The target is an ArsR-family transcriptional regulator from the archaeon Ignicoccus, or possibly one domain of that protein.

Target sequence: MSKCRELIKEFGSLKVTTTRLAILFYLMVNKWSKLGDIAKHLGLTKSTVWKHLKEMQEEGLVKVKYSLGRHPQMNVALTEKGAKLVLQYAGLLEKVIECLEGEGEKSEKGESEGVEGHEESEDRSGSTHSTDQT

The starting design is an 82-residue minibinder: MKKYEIEAEPIATKLYYFKKDDNTYFLEVAVDKNGQPYIVVSSDYSDYFFAVPIPKGKTVEEVLKELEEKYGIEIIEEEVNQ

This is the structural model for those sequences.
């Protein structure tokens, strides 16, 4: 119980908007990407994406390069800090979902949630705790 | 022969925009590896950015004023930085 509340509180403290999160996940998957492609894929205007990217650049989450050849383009990628934030968010989300589902079947036995220390990036990929209900 | 692609990085100083015919245009200054500054401009309706080199001896403000006069627009500074 209190562990679920702690995880939810930690999740909320990241203070990442849905739009920012969508952009960050897109960049995690696609690496260096053009502003126009980000906007098209997410169904957002270029000006909306551009504003978010500038805020995230100021926060050190993304990096921007302009290609100034025949067709100038804005190219965007995650920084190391940005990638860590994405992984932290994804890891916390996964833990929250597992925690909420575990309330109904919590710890049949030998549960070892482990004490979730305040480590830096919480990249947890162990979501094989399948609750196959059939 | 390979084509040379000039890369420029934005300067985190000031952001600018203007509106024309219900379109919003956004611009900022970017600098290439040789220190040559450019004003890069785009909009929601363009597939590309435009890059205007800032001539030696001109300030960003002087070039922005020239653009305002040439195109009859009002360029507004966005107060985003610290």
């Amino acid at each position: 119980m209190s562990k679920c509340r702690e995880l939810i509180k930690e999740f909320g403290s990241l203070k990442v908007t849905t739009t920012r999160l969508a952009i960050l996940f897109y960049l995690m998957v696609n690496k260096w990407s053009k502003l126009g492609d980000i906007a098209k894929h997410l169904g957002l205007t270029k000006s909306t994406v551009w504003k978010h990217l500038k805020e995230m650049q100021e926060e050190g989450l993304v990096k921007v390069k302009y290609s100034l050849g025949r067709h100038p383009q804005m190219n965007v990628a995650l920084t190391e800090k940005g990638a860590k934030l994405v992984l932290q968010y994804a890891g916390l989300l996964e833990k929250v979902i597992e925690c909420l589902e575990g309330e109904g079947e919590k710890s049949e036995k030998g549960e070892s949630e482990g004490v979730e220390g305040h480590e830096e990036s919480e990249d947890r990929s162990g979501s094989t705790h399948s609750t196959d209900q059939t | 022969m390979k084509k040379y692609e000039i890369e420029a990085e934005p300067i985190a100083t000031k952001l600018y925009y203007f509106k024309k015919d219900d379109n919003t245009y956004f611009l900022e200054v970017a600098v290439d590896k040789n220190g040559q500054p450019y004003i890069v401009v785009s909009s929601d309706y363009s597939d590309y950015f435009f890059a205007v080199p800032i001539p030696k001896g001109k300030t960003v403000e002087e070039v922005l004023k020239e653009l305002e006069e040439k195109y009859g627009i009002e360029i507004i500074e966005e107060e985003v930085n610290q």

The site on the target combines a helical surface, including K46, S47, W50 and K54, with strands and a loop running from V64 to M74. All structures and binding effects here come from computation, and none from laboratory measurement. Each candidate makes a swap in the binder and is compared with the template, the best design so far.

## Position 8

Is A8V better, worse or a tie? Worse, by prediction. In the template, A8 lies in the binder's first strand, hydrogen bonding backbone to backbone with target Y66 and resting against L68. With valine, no reliable bound arrangement emerges. Valine usually suits strands, so the likelier problem is room: its branches may crowd the closely paired backbones.

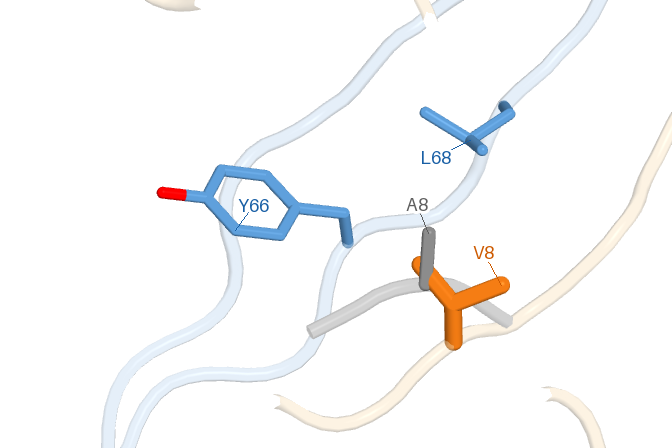
A8V beside target Y66 and L68, with the old side chain gray, the new one orange and target residues blue. Only one of the repeated predictions is pictured each time, with dashes for its possible hydrogen bonds; some don't hold up in repeat predictions, and the text doesn't count them.

## Position 7

What is the expected effect of E7D on binding? It is likely impaired. E7, in the same strand, forms a salt bridge with target K65, while the candidate's placement is uncertain. Aspartate keeps the charge but is shorter and less suited to strands, and either difference could matter.

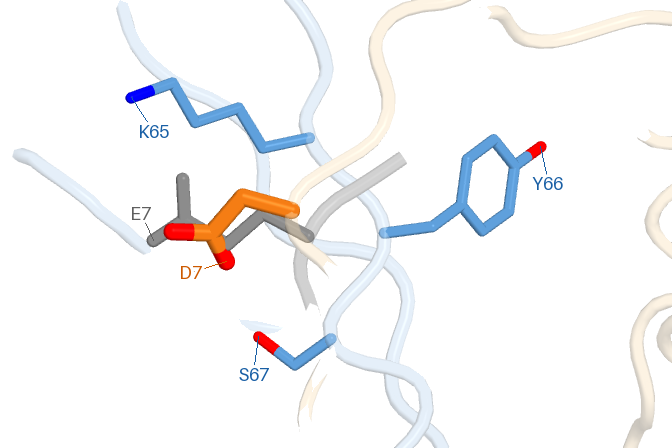
E7D with target K65, Y66 and S67.

## Position 80

Does predicted binding get better or worse with V80I? Most likely neither. V80, in the binder's tail, only grazes target E58, whereas isoleucine lies against K51, K54 and E55. A little more hydrocarbon against these charged, probably exposed side chains seems to earn nothing, and the template keeps valine.

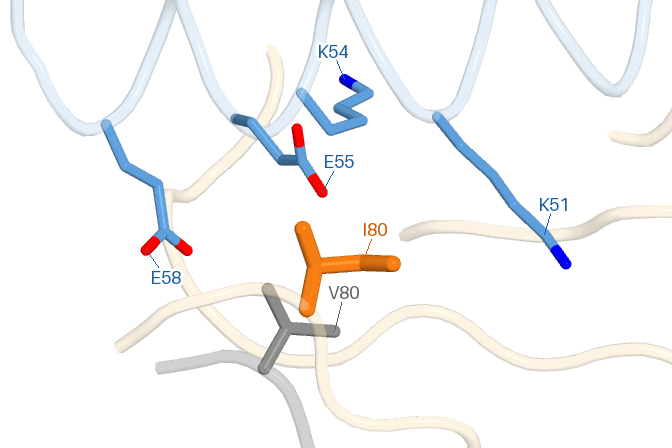
V80I with target K51, K54, E55 and E58.

## Position 44

Where does D44E land: better, worse or level? Far worse, in the prediction. The binder's loop residue D44 sits against target T45 and S47, hydrogen bonding to the backbone of K46 and S47 and to the S47 side chain. This resembles the way aspartate caps the start of a helix. Glutamate yields no dependable complex, perhaps because its extra methylene pushes the carboxylate out of position.

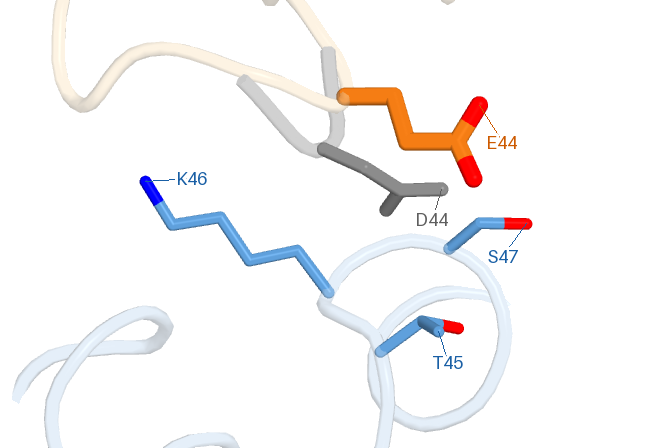
D44E with target T45, K46 and S47.

## Position 26

How should F26G bind relative to the template? It is predicted to be severely impaired. From the binder's third strand, F26 nestles among target L35, K46, S47 and W50. Glycine removes the whole side chain, and the binder no longer docks convincingly. The swap probably empties a hydrophobic pocket and may also loosen the strand.

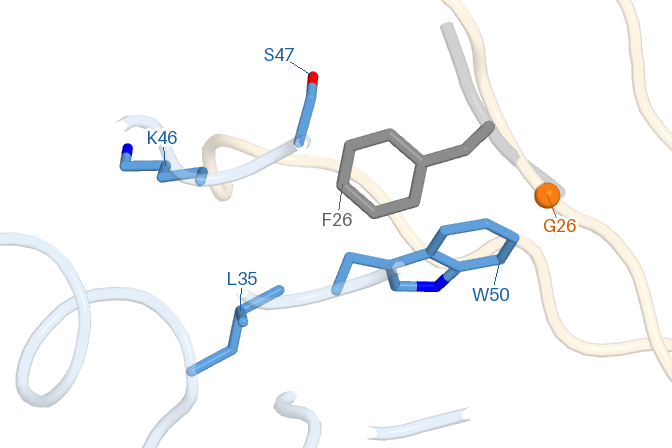
F26G with target L35, K46, S47 and W50.

## Position 40

Does V40Q help or hurt the modelled binding? It most likely hurts a great deal. V40, in the binder's fourth strand, presses against target Y66, and the glutamine version has no well-defined placement. A compact nonpolar group suits that aromatic neighbor, while a longer amide may be buried without hydrogen-bond partners.

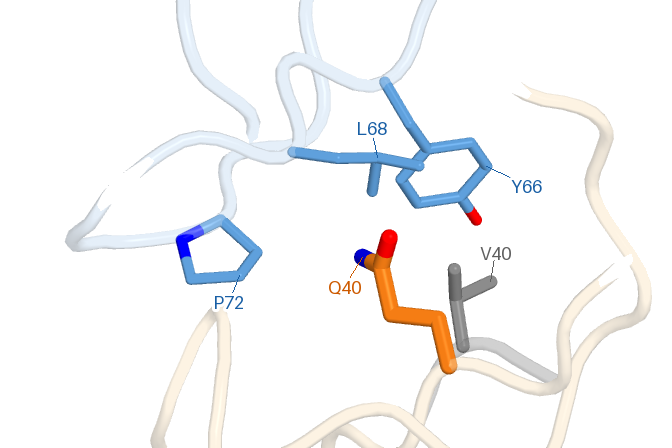
V40Q, laid onto the earlier design's pose, with target Y66, L68 and P72.

## Position 15

Better, worse or a tie for L15N? The prediction is worse. L15, in the binder's second strand, contacts target W50 and K54, both of which offer nonpolar surface, the lysine through its long stem. Asparagine is shorter and polar, so it presumably covers that surface poorly. The candidate's position on the target is left in doubt.

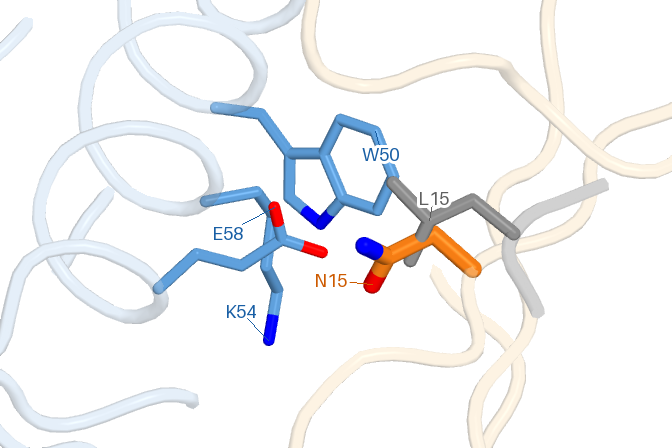
L15N with target W50, K54 and E58.

## Position 44 again

What should we expect from D44T? Binding is likely weakened, though less drastically than with glutamate. Again no trustworthy complex appears. Threonine can hydrogen bond, but it lacks the carboxylate that binder D44 presents to target K46 and S47. Together, the two swaps suggest that this spot needs both the charge and the reach of aspartate.

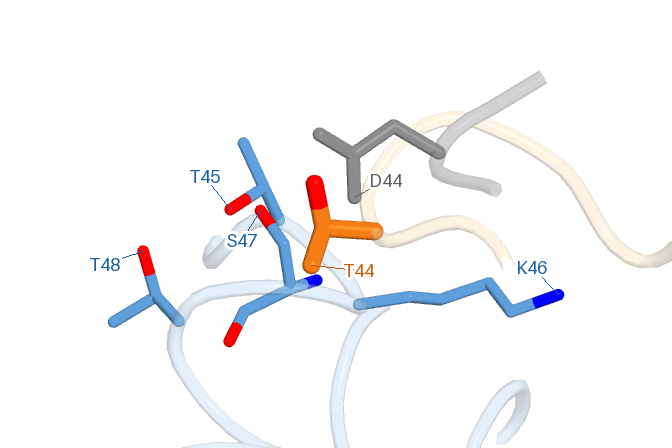
D44T, laid onto the earlier design's pose, with target T45, K46, S47 and T48.

## Position 49

Is binding expected to get worse or better with F49M? Better, most likely. F49, in a binder loop, touches target L35, Y66, P72, Q73 and M74 and makes a backbone hydrogen bond with P72. In this candidate, methionine keeps the packing except against L35, and the hydrogen bond is not seen. The contacts alone do not explain the gain, though a flexible nonpolar chain may fit more easily than a rigid ring. F49M joins the template.

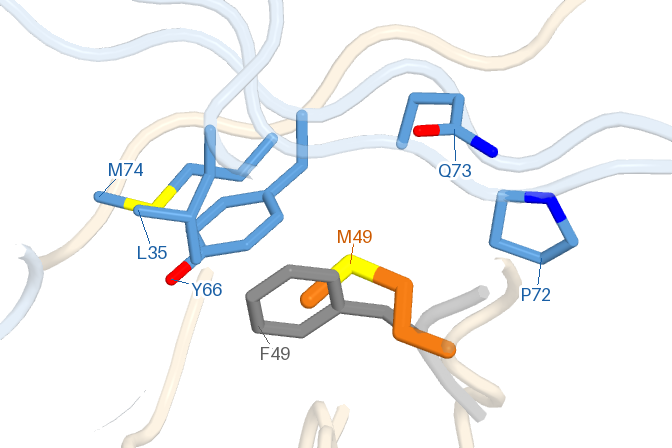
F49M with target L35, Y66, P72, Q73 and M74.

## Position 10

Does P10K come out better, worse or even? Much worse, as computed. P10, in the binder's first strand, fits against target V64 and Y66; with lysine, no convincing complex forms. The swap trades a small rigid ring for a long charged chain, which may spoil both the backbone shape and the nonpolar fit. Repulsion from nearby target K54 could contribute.

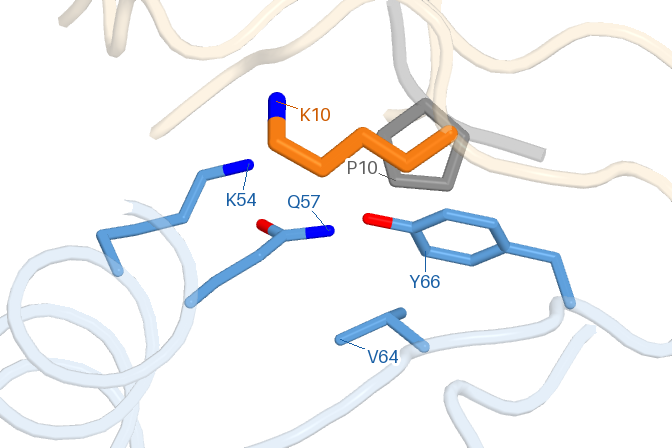
P10K with target K54, Q57, V64 and Y66.

## Position 28

How is E28D expected to compare with the template? Binding is likely greatly improved. E28, in the binder's third strand, makes a salt bridge with target K54 and both hydrogen bonds to and leans on Y66. Aspartate retains all of this and also packs against K54. Elsewhere, binder L15 gains contact with target K51, T24 with S47, and V80 with E58. The shorter acid plausibly lets the surfaces settle closer together. E28D is carried forward alongside F49M.

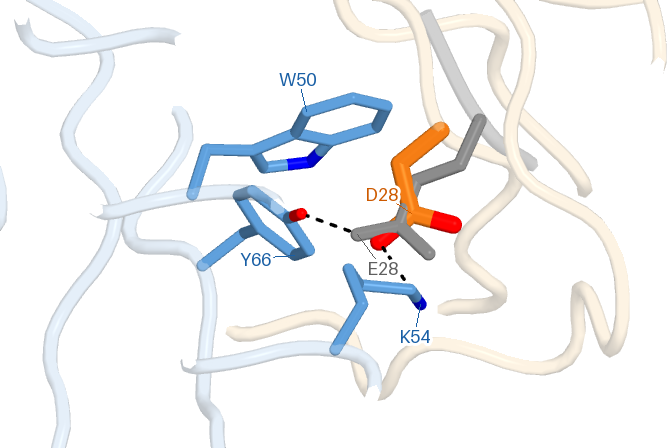
E28D with target W50, K54 and Y66.

## Position 6

Does I6V strengthen or weaken predicted binding? Probably neither. I6, in the loop before the binder's first strand, shares a backbone hydrogen bond with target L68 and touches it with its side chain. The smaller valine loses the packing but keeps the bond, suggesting that the backbone matters more here. Isoleucine stays.

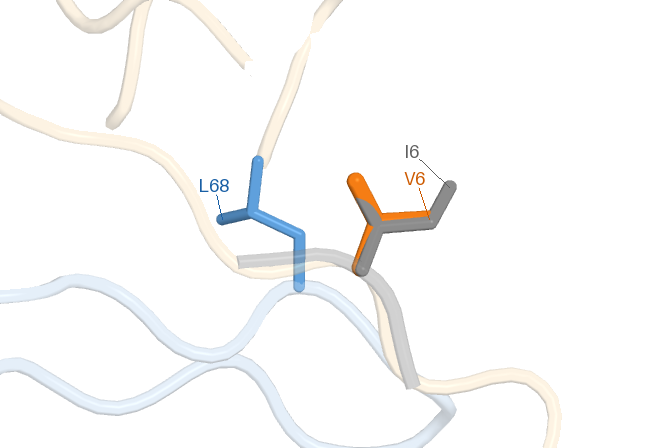
I6V beside target L68.

## Position 45

Better, worse or tied with Y45K? A predicted tie. Although it adjoins D44 in the binder's loop, Y45 has no lasting contact with the target, and neither does lysine. That probably explains why such a large chemical change passes unnoticed. The template is unchanged.

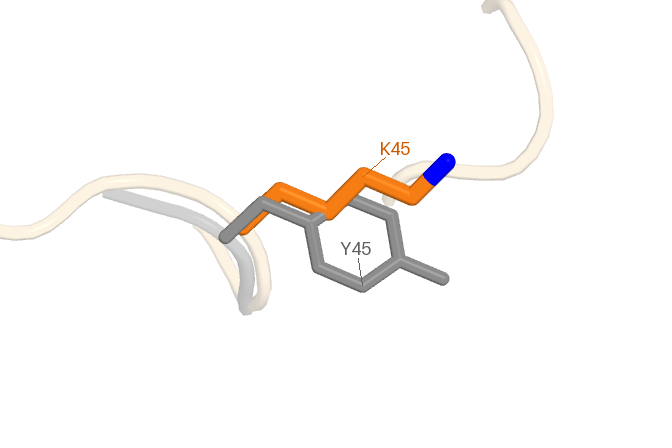
Y45K, with no target residue close enough to be drawn.

## Position 12

What is the binding outlook for A12S? It is likely comparable to the template. Binder loop residue A12 just brushes target K54, while serine hydrogen bonds to it through the backbone. Neighboring binder T13 also gains contact with target Q57 and E58, including a hydrogen bond to E58. These polar contacts may merely replace bonds to water, and the swap is not kept.

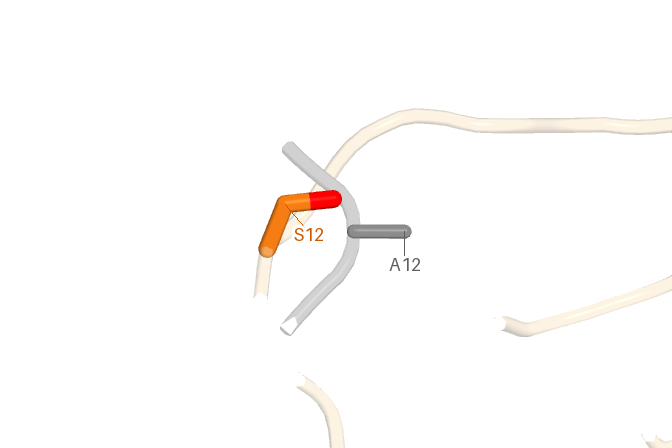
A12S, with no target residue near enough to be shown.

## Position 13

Is T13D expected to raise or lower affinity? Most likely neither. T13, in the same loop, has no consistent target contact, and aspartate only skims target E58, apparently too lightly for the like charges to matter. Binder V80 gains contact with target K54, while binder I6 and Y48 lose theirs with L68 and H71. These shifts seem minor or offsetting, and threonine remains.

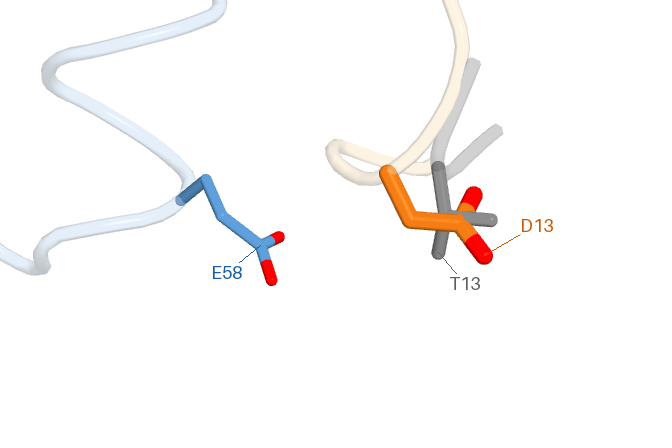
T13D near target E58.

## Position 43

Is S43A better, worse or a tie? The models call it a tie. S43, in the binder's fourth strand, hydrogen bonds to target K46 through its backbone, and alanine does the same, so the hydroxyl appears dispensable. Binder A12 gains a backbone hydrogen bond to target K54, while binder Y48 loses touch with H71. The template keeps serine.

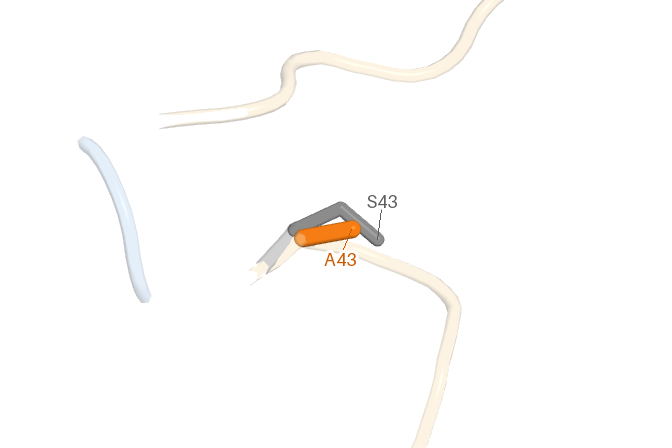
S43A, with no target residue within drawing range.

## The resulting design

The best design is E28D/F49M, predicted to bind far better than the start, with a confidently modelled interface. In its final model, binder M49 does make the backbone hydrogen bond with target P72, so methionine is compatible with that bond.

Final sequence: MKKYEIEAEPIATKLYYFKKDDNTYFLDVAVDKNGQPYIVVSSDYSDYMFAVPIPKGKTVEEVLKELEEKYGIEIIEEEVNQ

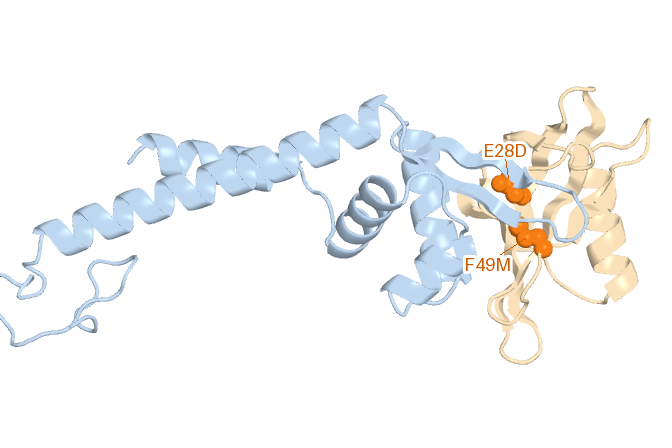
The whole final complex, with the target pale blue, the binder pale orange and the side chains that differ from the start as orange spheres.

## What this target wants

The predictions favor a binder that pairs its backbone with target Y66 and L68 through positions 8 and 6, with a small side chain at 8. Around target Y66, they favor nonpolar packing from binder P10, V40 and M49, with methionine preferred to phenylalanine at 49. On the helical surface, the binder's aromatic F26 and aliphatic L15 cover target W50 and its neighbors.

The favored acids have particular lengths. Aspartate at binder position 28 engages target K54 and Y66, and aspartate at 44 meets K46 and S47. At 7, glutamate is preferred to aspartate, although its salt bridge to target K65 is not seen in the final model.

The computed results argue against extra bulk at binder position 8, polar or charged replacements at 10, 15 and 40, removing the ring at 26, and glutamate or threonine at 44. Positions 6, 12, 13, 43, 45 and 80 tolerate the swaps tried, but added contacts at the margins bring no clear predicted gain.